A nanobody against the DUF7355 domain-containing protein from Kanagawavirus

How does a binder hold a surface that is greasy and charged at once? The target is the DUF7355 domain-containing protein from Kanagawavirus, and the site lies mostly on its strands. Aromatic rings there sit among acids, lysines and small hydroxyl-bearing residues, so a binder must cover the rings without leaving the polar groups unanswered. The binder is a nanobody, which reaches the site with three loops (CDR1, CDR2 and CDR3) and part of its framework. Structures and outcomes alike are computed, not measured: each verdict rests on how a structure prediction model rates the interface. Numbering runs sequentially along each chain as shown, not by an antibody scheme.

Target sequence: MFPKIQEVVDVVFRQVLSNHIRQKLDSSVEAKIHAEVTGVLNIMYGDFVERVEIKHTSFTSYIEVHFNAEDPYIVWVEFDLTTATSSKGFI

Starting nanobody: QVQLQESGGGLVQAGGSLRLSCAASAATLSRYAVGWYRQAPGKERAAAAAAGSQGITYAADSVKGRFTISRDNAKNTVYLQMNSLKPEDTAVYYCAAESYGSPGDFYWGQGTQVTVSS

The two are predicted to dock like this:
Amino acid sequence: MFPKIQEVVDVVFRQVLSNHIRQKLDSSVEAKIHAEVTGVLNIMYGDFVERVEIKHTSFTSYIEVHFNAEDPYIVWVEFDLTTATSSKGFI
Amino acid sequence: QVQLQESGGGLVQAGGSLRLSCAASAATLSRYAVGWYRQAPGKERAAAAAAGSQGITYAADSVKGRFTISRDNAKNTVYLQMNSLKPEDTAVYYCAAESYGSPGDFYWGQGTQVTVSS
């Protein structure tokens, strides 16, 4: 079953990012987020997950999920740990 | 390569409003973070406002509450609504797209002049 973009975004936010709200995004927190996202997506999508990367534009951070598919594709999940204090965030 | 074209600049009285447009071609903006930068005479180019593709926005402290960035995916265009303009806002305004996947790679428009008279 192909990963659905909105399902990936929802899972990453609800199961990983929500636990890091108001944390300073440093290398330690980034490594934890990376490991947690990789773990959750491997459970859900297994063979479809090629790799997870965390990258930064000039103004935002985002998680890049690379999927192995007949047509390979990438899902971007933007996040800002400072703007959410609940299970809801701006993605 | 994405190509950007700014419009909407001009001369306006202090306290007035302008809406800048940044129309993209040759690629869709869905894969870019898009920002508005400005350069006043004798100063370095500085970020004014930016929008990620998924709703996260940034505004510099000097423009918060006065400038609002928005995106129109159907028109492949990003807007900067500038309200309560001050003479200090006088600058050339540039639209820039930063590529997801290759952060640090920027594609710039030609700039549009905004002049705020007192």
């Amino acid at each position: 079953m192909f990963p659905k973009i909105q399902e990936v975004v929802d899972v990453v936010f609800r199961q990983v990012l929500s636990n890091h709200i108001r944390q300073k995004l440093d290398s330690s927190v980034e490594a934890k987020i990376h490991a947690e996202v990789t773990g959750v997506l491997n459970i859900m999508y297994g063979d479809f997950v090629e790799r997870v990367e965390i990258k930064h534009t000039s103004f935002t951070s985002y998680i890049e999920v690379h999927f192995n598919a007949e047509d390979p594709y990438i899902v971007w999940v933007e996040f800002d740990l400072t703007t959410a204090t609940s299970s809801k965030g701006f993605i | 390569q994405v190509q950007l074209q700014e419009s909407g600049g001009g001369l306006v009285q202090a306290g007035g409003s302008l809406r800048l447009s940044c129309a993209a071609s040759a690629a869709t903006l869905s894969r870019y973070a898009v920002g508005w930068y400005r350069q006043a005479p004798g100063k370095e180019r500085a970020a004014a406002a930016a929008a990620g593709s998924q709703g996260i926005t940034y505004a510099a402290d000097s423009v918060k509450g006065r400038f609002t960035i928005s995106r129109d995916n159907a028109k492949n265009t990003v807007y900067l609504q500038m309200n309560s303009l001050k003479p200090e806002d006088t600058a050339v305004y540039y639209c820039a797209a930063e590529s997801y996947g290759s952060p640090g790679d920027f594609y710039w428009g030609q700039g549009t002049q905004v002049t705020v008279s007192s």

In the starting model, binder residues Tyr37, Ala47, Ala50 and Tyr58 surround target Phe59. Binder Arg31 lies against target Trp76, Tyr100 reaches target Glu78, and Glu98 hydrogen-bonds to target Ser58. This is the first current lead. Each mutant below is compared with the lead of its moment and replaces it only if predicted to be better.

Q: Should I expect Q54S to boost binding?

A: Yes, a boost is predicted. Position 54 is in CDR2, where the glutamine packs on target Glu78 and hydrogen-bonds to it through its backbone. Serine keeps both contacts, adds a side-chain hydrogen bond to Glu78 and also touches Lys88. A short hydroxyl group probably suits this charged patch better than the longer amide. Ser54 joins the current lead.

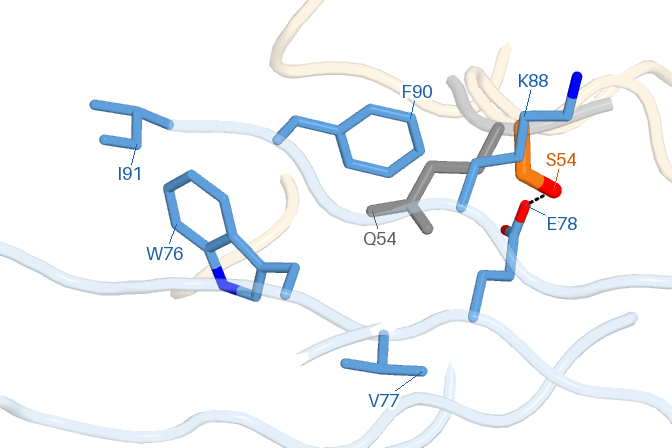
Close-up of Q54S with target residues Glu78, Lys88 and Phe90, the old side chain gray, the new one orange and the target's residues blue. In every panel, a dashed line is a polar contact in that particular model; a bond that most other predictions lack is treated as absent in the text.

Q: I'm sorry to bother you, but could you say whether P103V is a favourable change for binding the target?

A: No, it is predicted to be unfavourable. Pro103, in CDR3, packs on target Lys55, His56 and Tyr62. Valine keeps only His56, and neighbouring Gly101 loses its backbone hydrogen bond to Lys55. Both side chains are nonpolar, so polarity does not explain the result; the lost contacts probably do. Pro103 stays.

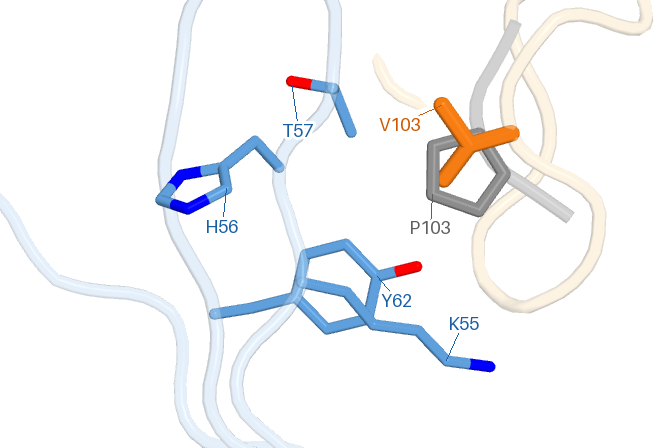
Close-up of P103V with target residues Lys55, His56, Thr57 and Tyr62.

Q: After S54L, how well does this binder bind?

A: Probably less well than before. Ser54 in CDR2 makes backbone and side-chain hydrogen bonds to target Glu78. Leucine makes neither, and packs on Lys88, Gly89 and Phe90 instead. The likely reason is that greasy contact does not repay the lost polar link to an acid. The current lead keeps Ser54.

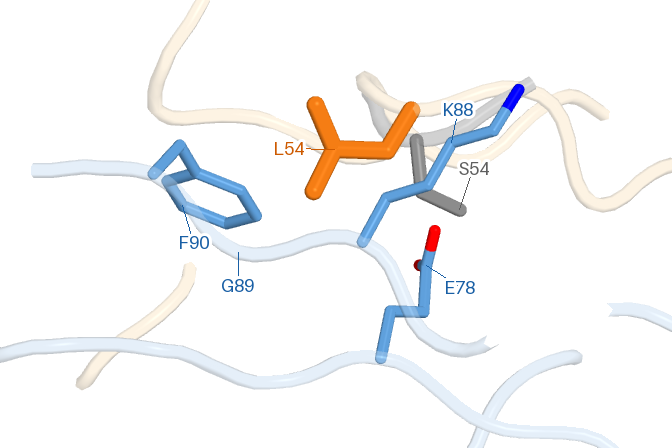
Close-up of S54L with target residues Glu78, Lys88, Gly89 and Phe90.

Q: Is binding to the target enhanced by the S53D/I56N/Y58L variant?

A: No, it is predicted to be greatly diminished, and the model no longer places the binder with any confidence. All three substitutions are in CDR2. In the current lead, Ser53 packs on target Phe90, Ile56 on Thr60, Glu78, Phe79 and Thr85, and Tyr58 on Phe59. One plausible cost is polar asparagine replacing a greasy side chain beside Phe79, but the three changes cannot be separated. None is kept.

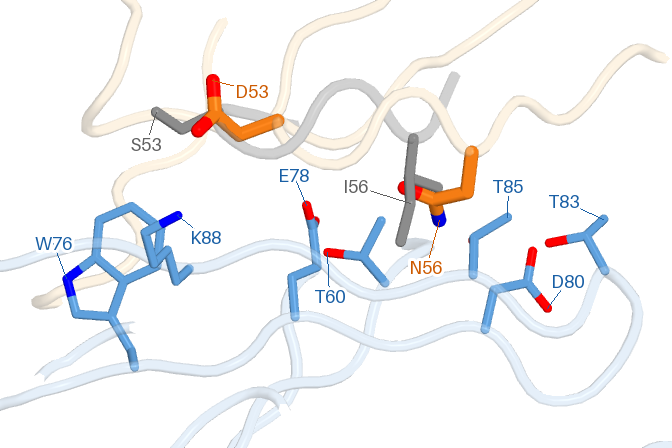
Close-up of S53D/I56N with target residues Thr60, Glu78, Asp80, Thr85 and Lys88.

Q: Tag the S30M/E98H/Y100V variant with one of: better, worse, tie.

A: Worse, and by a large predicted margin, with no reliable placement on the target. Ser30 in CDR1 only grazes target Phe90, so the CDR3 residues have more to lose. Glu98 hydrogen-bonds to both the side chain and backbone of Ser58, while Tyr100 packs on Thr57, Tyr62, Trp76 and Glu78 and hydrogen-bonds to Glu78. Histidine lacks glutamate's carboxylate and may not hold Ser58, though the blame cannot be assigned. The lead is unchanged.

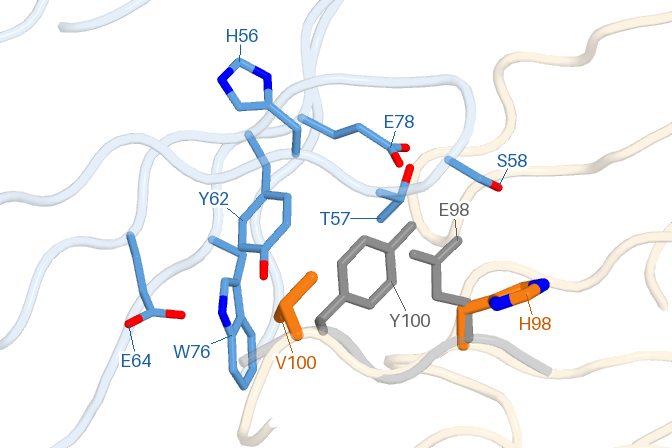
Close-up of E98H/Y100V, laid onto the earlier design's pose, with target residues Thr57, Ser58, Tyr62, Trp76 and Glu78.

Q: Is binding to the target worse or better with G52S/G101L/F106P?

A: Worse, by a wide predicted margin, and the modelled complex is not dependable. Gly52 in CDR2 lies lightly against target Phe59 and Glu78, and Phe106 in CDR3 just reaches Ser58. Gly101, also in CDR3, makes backbone hydrogen bonds to Lys55 and Tyr62. Leucine may be too bulky where glycine has no side chain, but the trio is not untangled here. All three original residues remain.

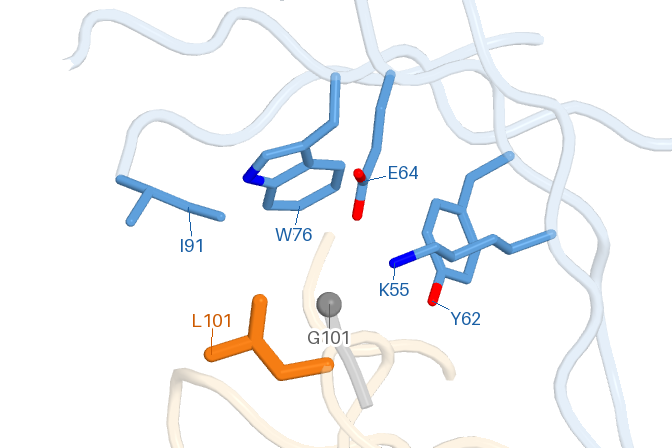
Close-up of G101L with target residues Lys55, Tyr62, Glu64, Trp76 and Ile91.

Q: Should I expect I56K/E98T/P103I to boost binding?

A: No, expect a steep decline; the prediction gives no pose worth trusting. Ile56 in CDR2 packs on target Thr60, Glu78, Phe79 and Thr85. In CDR3, Glu98 hydrogen-bonds to Ser58 and Pro103 packs on Lys55, His56 and Tyr62. Threonine is shorter than glutamate and uncharged, so it may fail to reach Ser58, but any of the three could be responsible. The current lead carries on as it was.

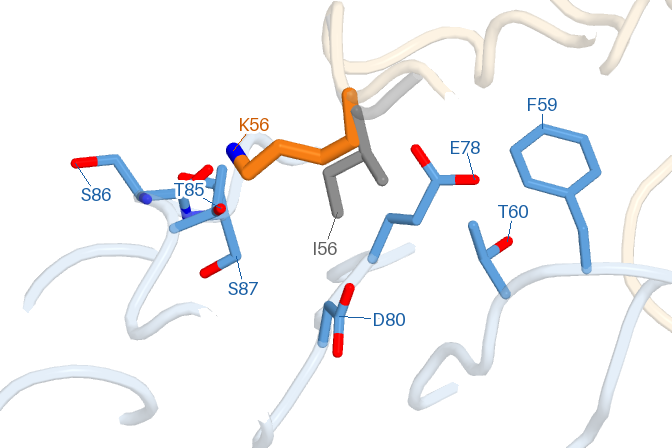
Close-up of I56K, laid onto the earlier design's pose, with target residues Phe59, Thr60, Glu78, Asp80 and Thr85.

Q: I'm sorry to bother you again, but could you say whether R31L/S53D/Y58K is a favourable change for binding the target?

A: No, it is predicted to be unfavourable, though this time the binder keeps a modelled pose. There are gains: in CDR2, Asp53 makes a backbone hydrogen bond to target Glu78, and Lys58 still packs on Phe59 while forming a salt bridge with Asp80. Against that, Leu31 in CDR1 has only slight contact with Trp76, where Arg31 packs, and Ile56 loses Thr60. The new salt bridge apparently does not cover the losses. None of the three is adopted.

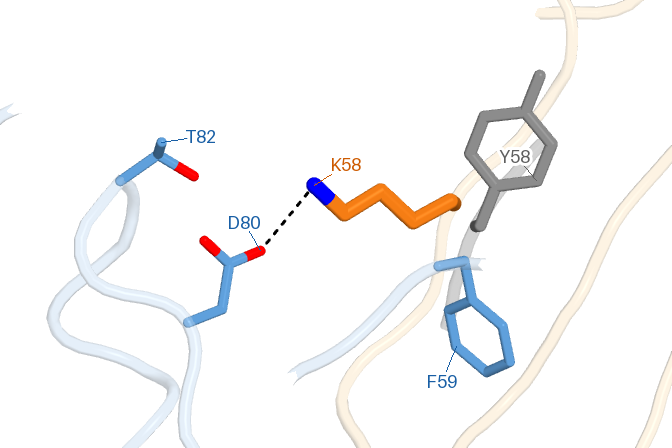
Close-up of Y58K with target residues Phe59, Asp80 and Thr82.

Q: After Y58D/G101F/P103H, how well does this binder bind?

A: Probably far less well than before, with no settled position on the target. Tyr58 in CDR2 packs on target Phe59; in CDR3, Gly101 makes backbone hydrogen bonds to Lys55 and Tyr62, and Pro103 covers Lys55, His56 and Tyr62. Aspartate has no aromatic ring to set against Phe59, which may be part of the cost. The share of each substitution is unknown, and the lead stands.

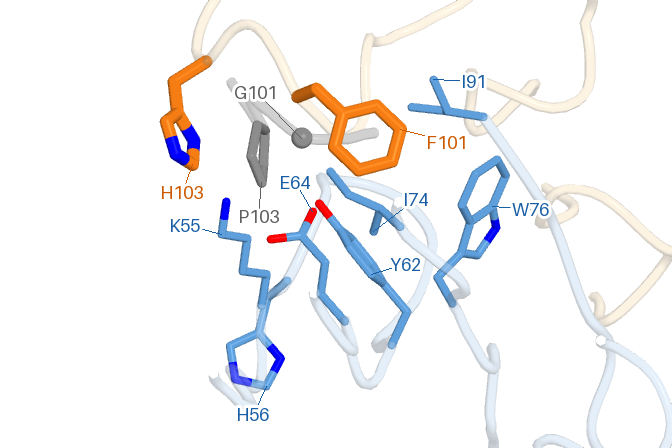
Close-up of G101F/P103H with target residues Lys55, His56, Tyr62, Glu64 and Trp76.

Q: Is binding to the target enhanced by the Y100I/G101H/P103Y variant?

A: No, it is predicted to be severely diminished, and the model cannot place the complex convincingly. These neighbours in CDR3 supply packing on target Thr57, Tyr62 and Trp76, a hydrogen bond to Glu78, backbone hydrogen bonds to Lys55 and Tyr62, and cover over His56. Larger side chains at 101 and 103 may crowd this stretch, though no single change can be blamed. The lead keeps all three residues.

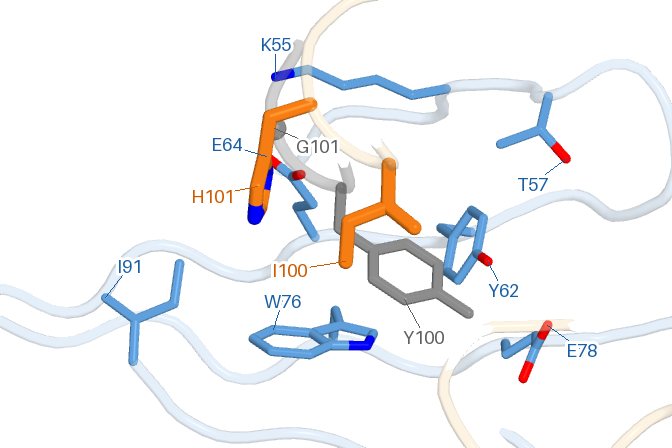
Close-up of Y100I/G101H with target residues Lys55, Thr57, Tyr62, Trp76 and Glu78.

Q: Tag the L29I/G52S variant with one of: better, worse, tie.

A: Better, by prediction. Residue 29 in CDR1 has no steady target contact before or after. In CDR2, Gly52 scarcely meets the target, whereas Ser52 packs on target Phe59 and hydrogen-bonds to Glu78. Ala33 loses Thr57 and Ile56 loses Thr60, yet the total still improves. The new hydroxyl contact is a likely contributor, but the pair is not split. Ile29 and Ser52 both enter the current lead.

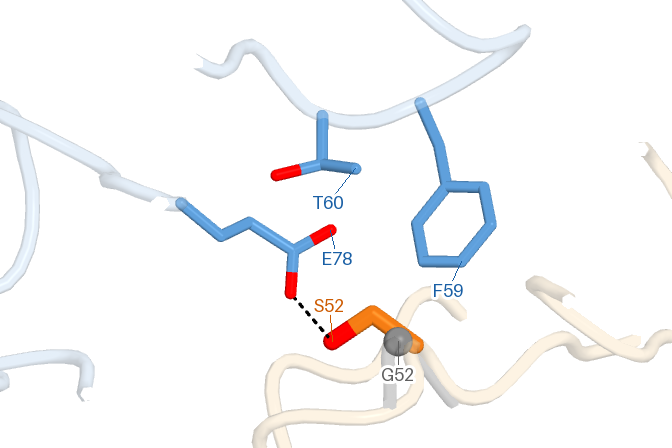
Close-up of G52S with target residues Phe59, Thr60 and Glu78.

Q: Is binding to the target worse or better with A33D/S53G/Y100V?

A: Better, the model predicts. In CDR1, Ala33 only packs on target Phe59, while Asp33 packs on and hydrogen-bonds to Thr57 and Tyr62. In CDR2, Ser53 gives up Phe90, and Gly53 makes a backbone hydrogen bond to Tyr62. In CDR3, Val100 loses tyrosine's hydrogen bond to Glu78 but packs on Tyr62 and Trp76. Asp33's new polar contacts may outweigh that loss, though credit belongs to the set. All three are carried forward.

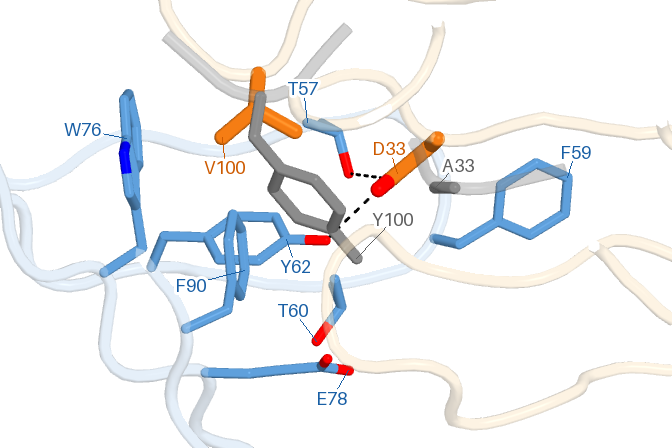
Close-up of A33D/Y100V with target residues Thr57, Phe59, Tyr62, Trp76 and Glu78.

Q: Should I expect D33E/Y58G to boost binding?

A: No, expect a large decline, even though a pose is still modelled. In CDR1, Glu33 keeps its hydrogen bond to target Thr57 and gains one to the backbone of Phe59, but loses Tyr62. In CDR2, Tyr58 packs on Phe59 and hydrogen-bonds to Thr60 and Glu78; Gly58 makes no steady contact. Framework Tyr37 also loses Phe59. Removing the whole tyrosine side chain is probably costly, but the pair is tested only together. Asp33 and Tyr58 stay.

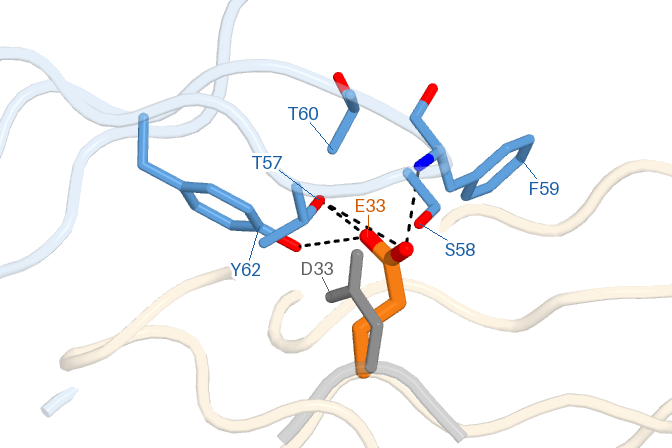
Close-up of D33E with target residues Thr57, Ser58, Phe59 and Tyr62.

Q: Sorry to trouble you once more, but could you say whether S30G/I56F/E98P is a favourable change for binding the target?

A: No, it is predicted to be strongly unfavourable, and no credible pose emerges. Ser30 in CDR1 has only a marginal contact with target Phe90. Ile56 in CDR2 packs on Glu78 and Lys88, and Glu98 in CDR3 hydrogen-bonds to Ser58. Proline's side chain has no polar group to replace those bonds, a plausible but unisolated cause. The lead is untouched.

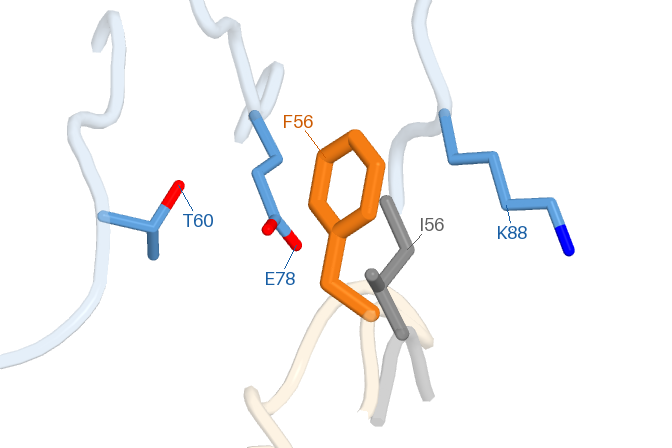
Close-up of I56F, laid onto the earlier design's pose, with target residues Thr60, Glu78 and Lys88.

Q: After T28S/I56L/F106L, how well does this binder bind?

A: Probably better than before. Residue 28 in CDR1 has no steady contact either way. In CDR2, Leu56 packs on target Glu78 and Lys88 just as Ile56 does, and in CDR3, Leu106 meets Ser58 as lightly as Phe106 does. The one listed gain is Tyr58 packing on Thr60, so the contacts leave most of the improvement unexplained. All three substitutions join the current lead.

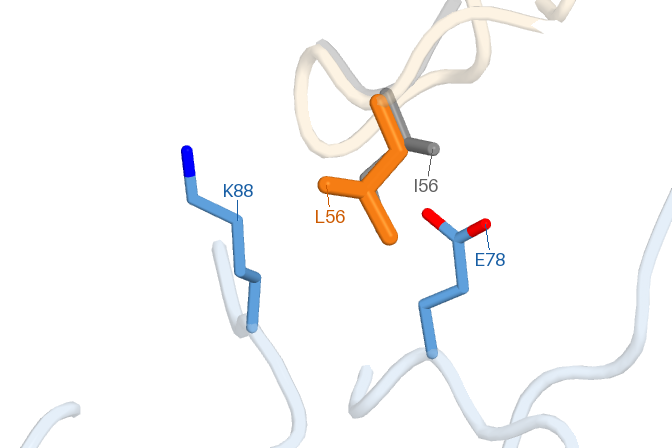
Close-up of I56L with target residues Glu78 and Lys88.

Q: Is binding to the target enhanced by the G53M/S54W/P103Q variant?

A: No, it is predicted to be far weaker, without a trustworthy pose. In CDR2, Gly53 makes a backbone hydrogen bond to target Tyr62, and Ser54 hydrogen-bonds to Glu78 while packing on Lys88 and Phe90. In CDR3, Pro103 packs on Lys55, His56 and Thr57. Tryptophan is much larger than serine and lacks its hydroxyl, a possible cause among three. The lead remains as it was.

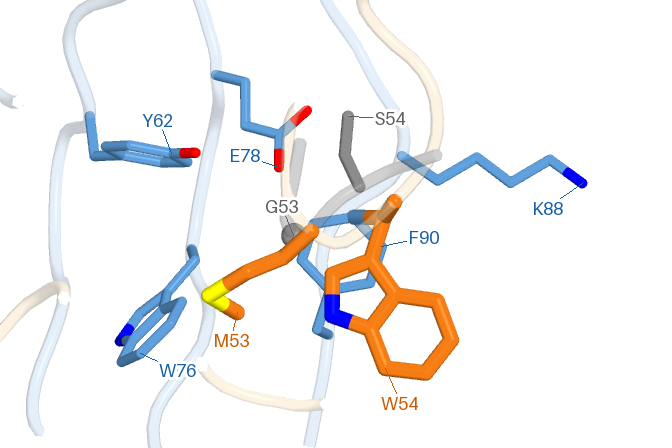
Close-up of G53M/S54W with target residues Tyr62, Trp76, Glu78, Lys88 and Phe90.

The overall best is therefore the T28S/I56L/F106L mutant, which also carries Q54S, L29I/G52S and A33D/S53G/Y100V. It is predicted to bind far better than the starting nanobody.

Final nanobody: QVQLQESGGGLVQAGGSLRLSCAASAASISRYDVGWYRQAPGKERAAAAAASGSGLTYAADSVKGRFTISRDNAKNTVYLQMNSLKPEDTAVYYCAAESVGSPGDLYWGQGTQVTVSS

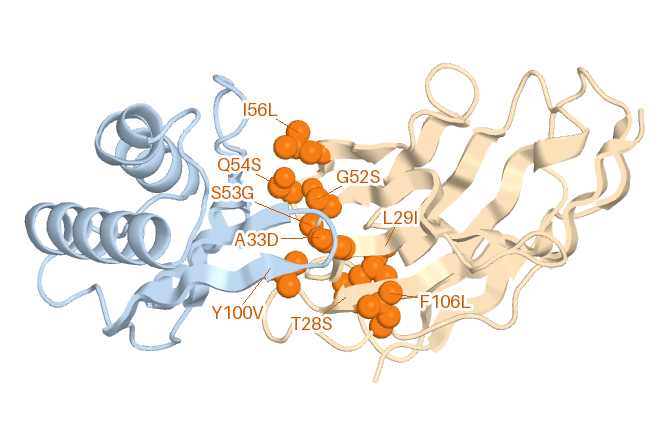
The whole final complex, target pale blue and binder pale orange, with the side chains that differ from the start as orange spheres.

What does this target want from a binder? The predictions favor an aromatic and small nonpolar surround for target Phe59, built from Tyr37, Ala47, Ala50 and Tyr58. Every replacement tried for Tyr58 loses, though always in company. Around Glu78 they favor small hydroxyl side chains at 52 and 54. Leucine at 54, tested alone, is worse. Position 56 favors isoleucine or leucine; asparagine, lysine and phenylalanine appear only in losing sets.

Asp33 serves Thr57 and Tyr62, and Glu98 serves Ser58. Glutamate at 33 and every replacement at 98 fall in losing combinations, so keeping both acids is sensible but not proven. Arg31 covers Trp76, and its one replacement, leucine, also loses in company.

Gly101 and Pro103 are best left alone: valine at 103 is worse by itself, and all other changes at either position fail in groups. Position 53 favors glycine over aspartate or methionine, again from grouped evidence. Position 100 is more forgiving, since valine appears in both a losing and a winning set. Above all, avoid bulk at the glycines and greasy side chains where Glu78 needs a polar partner.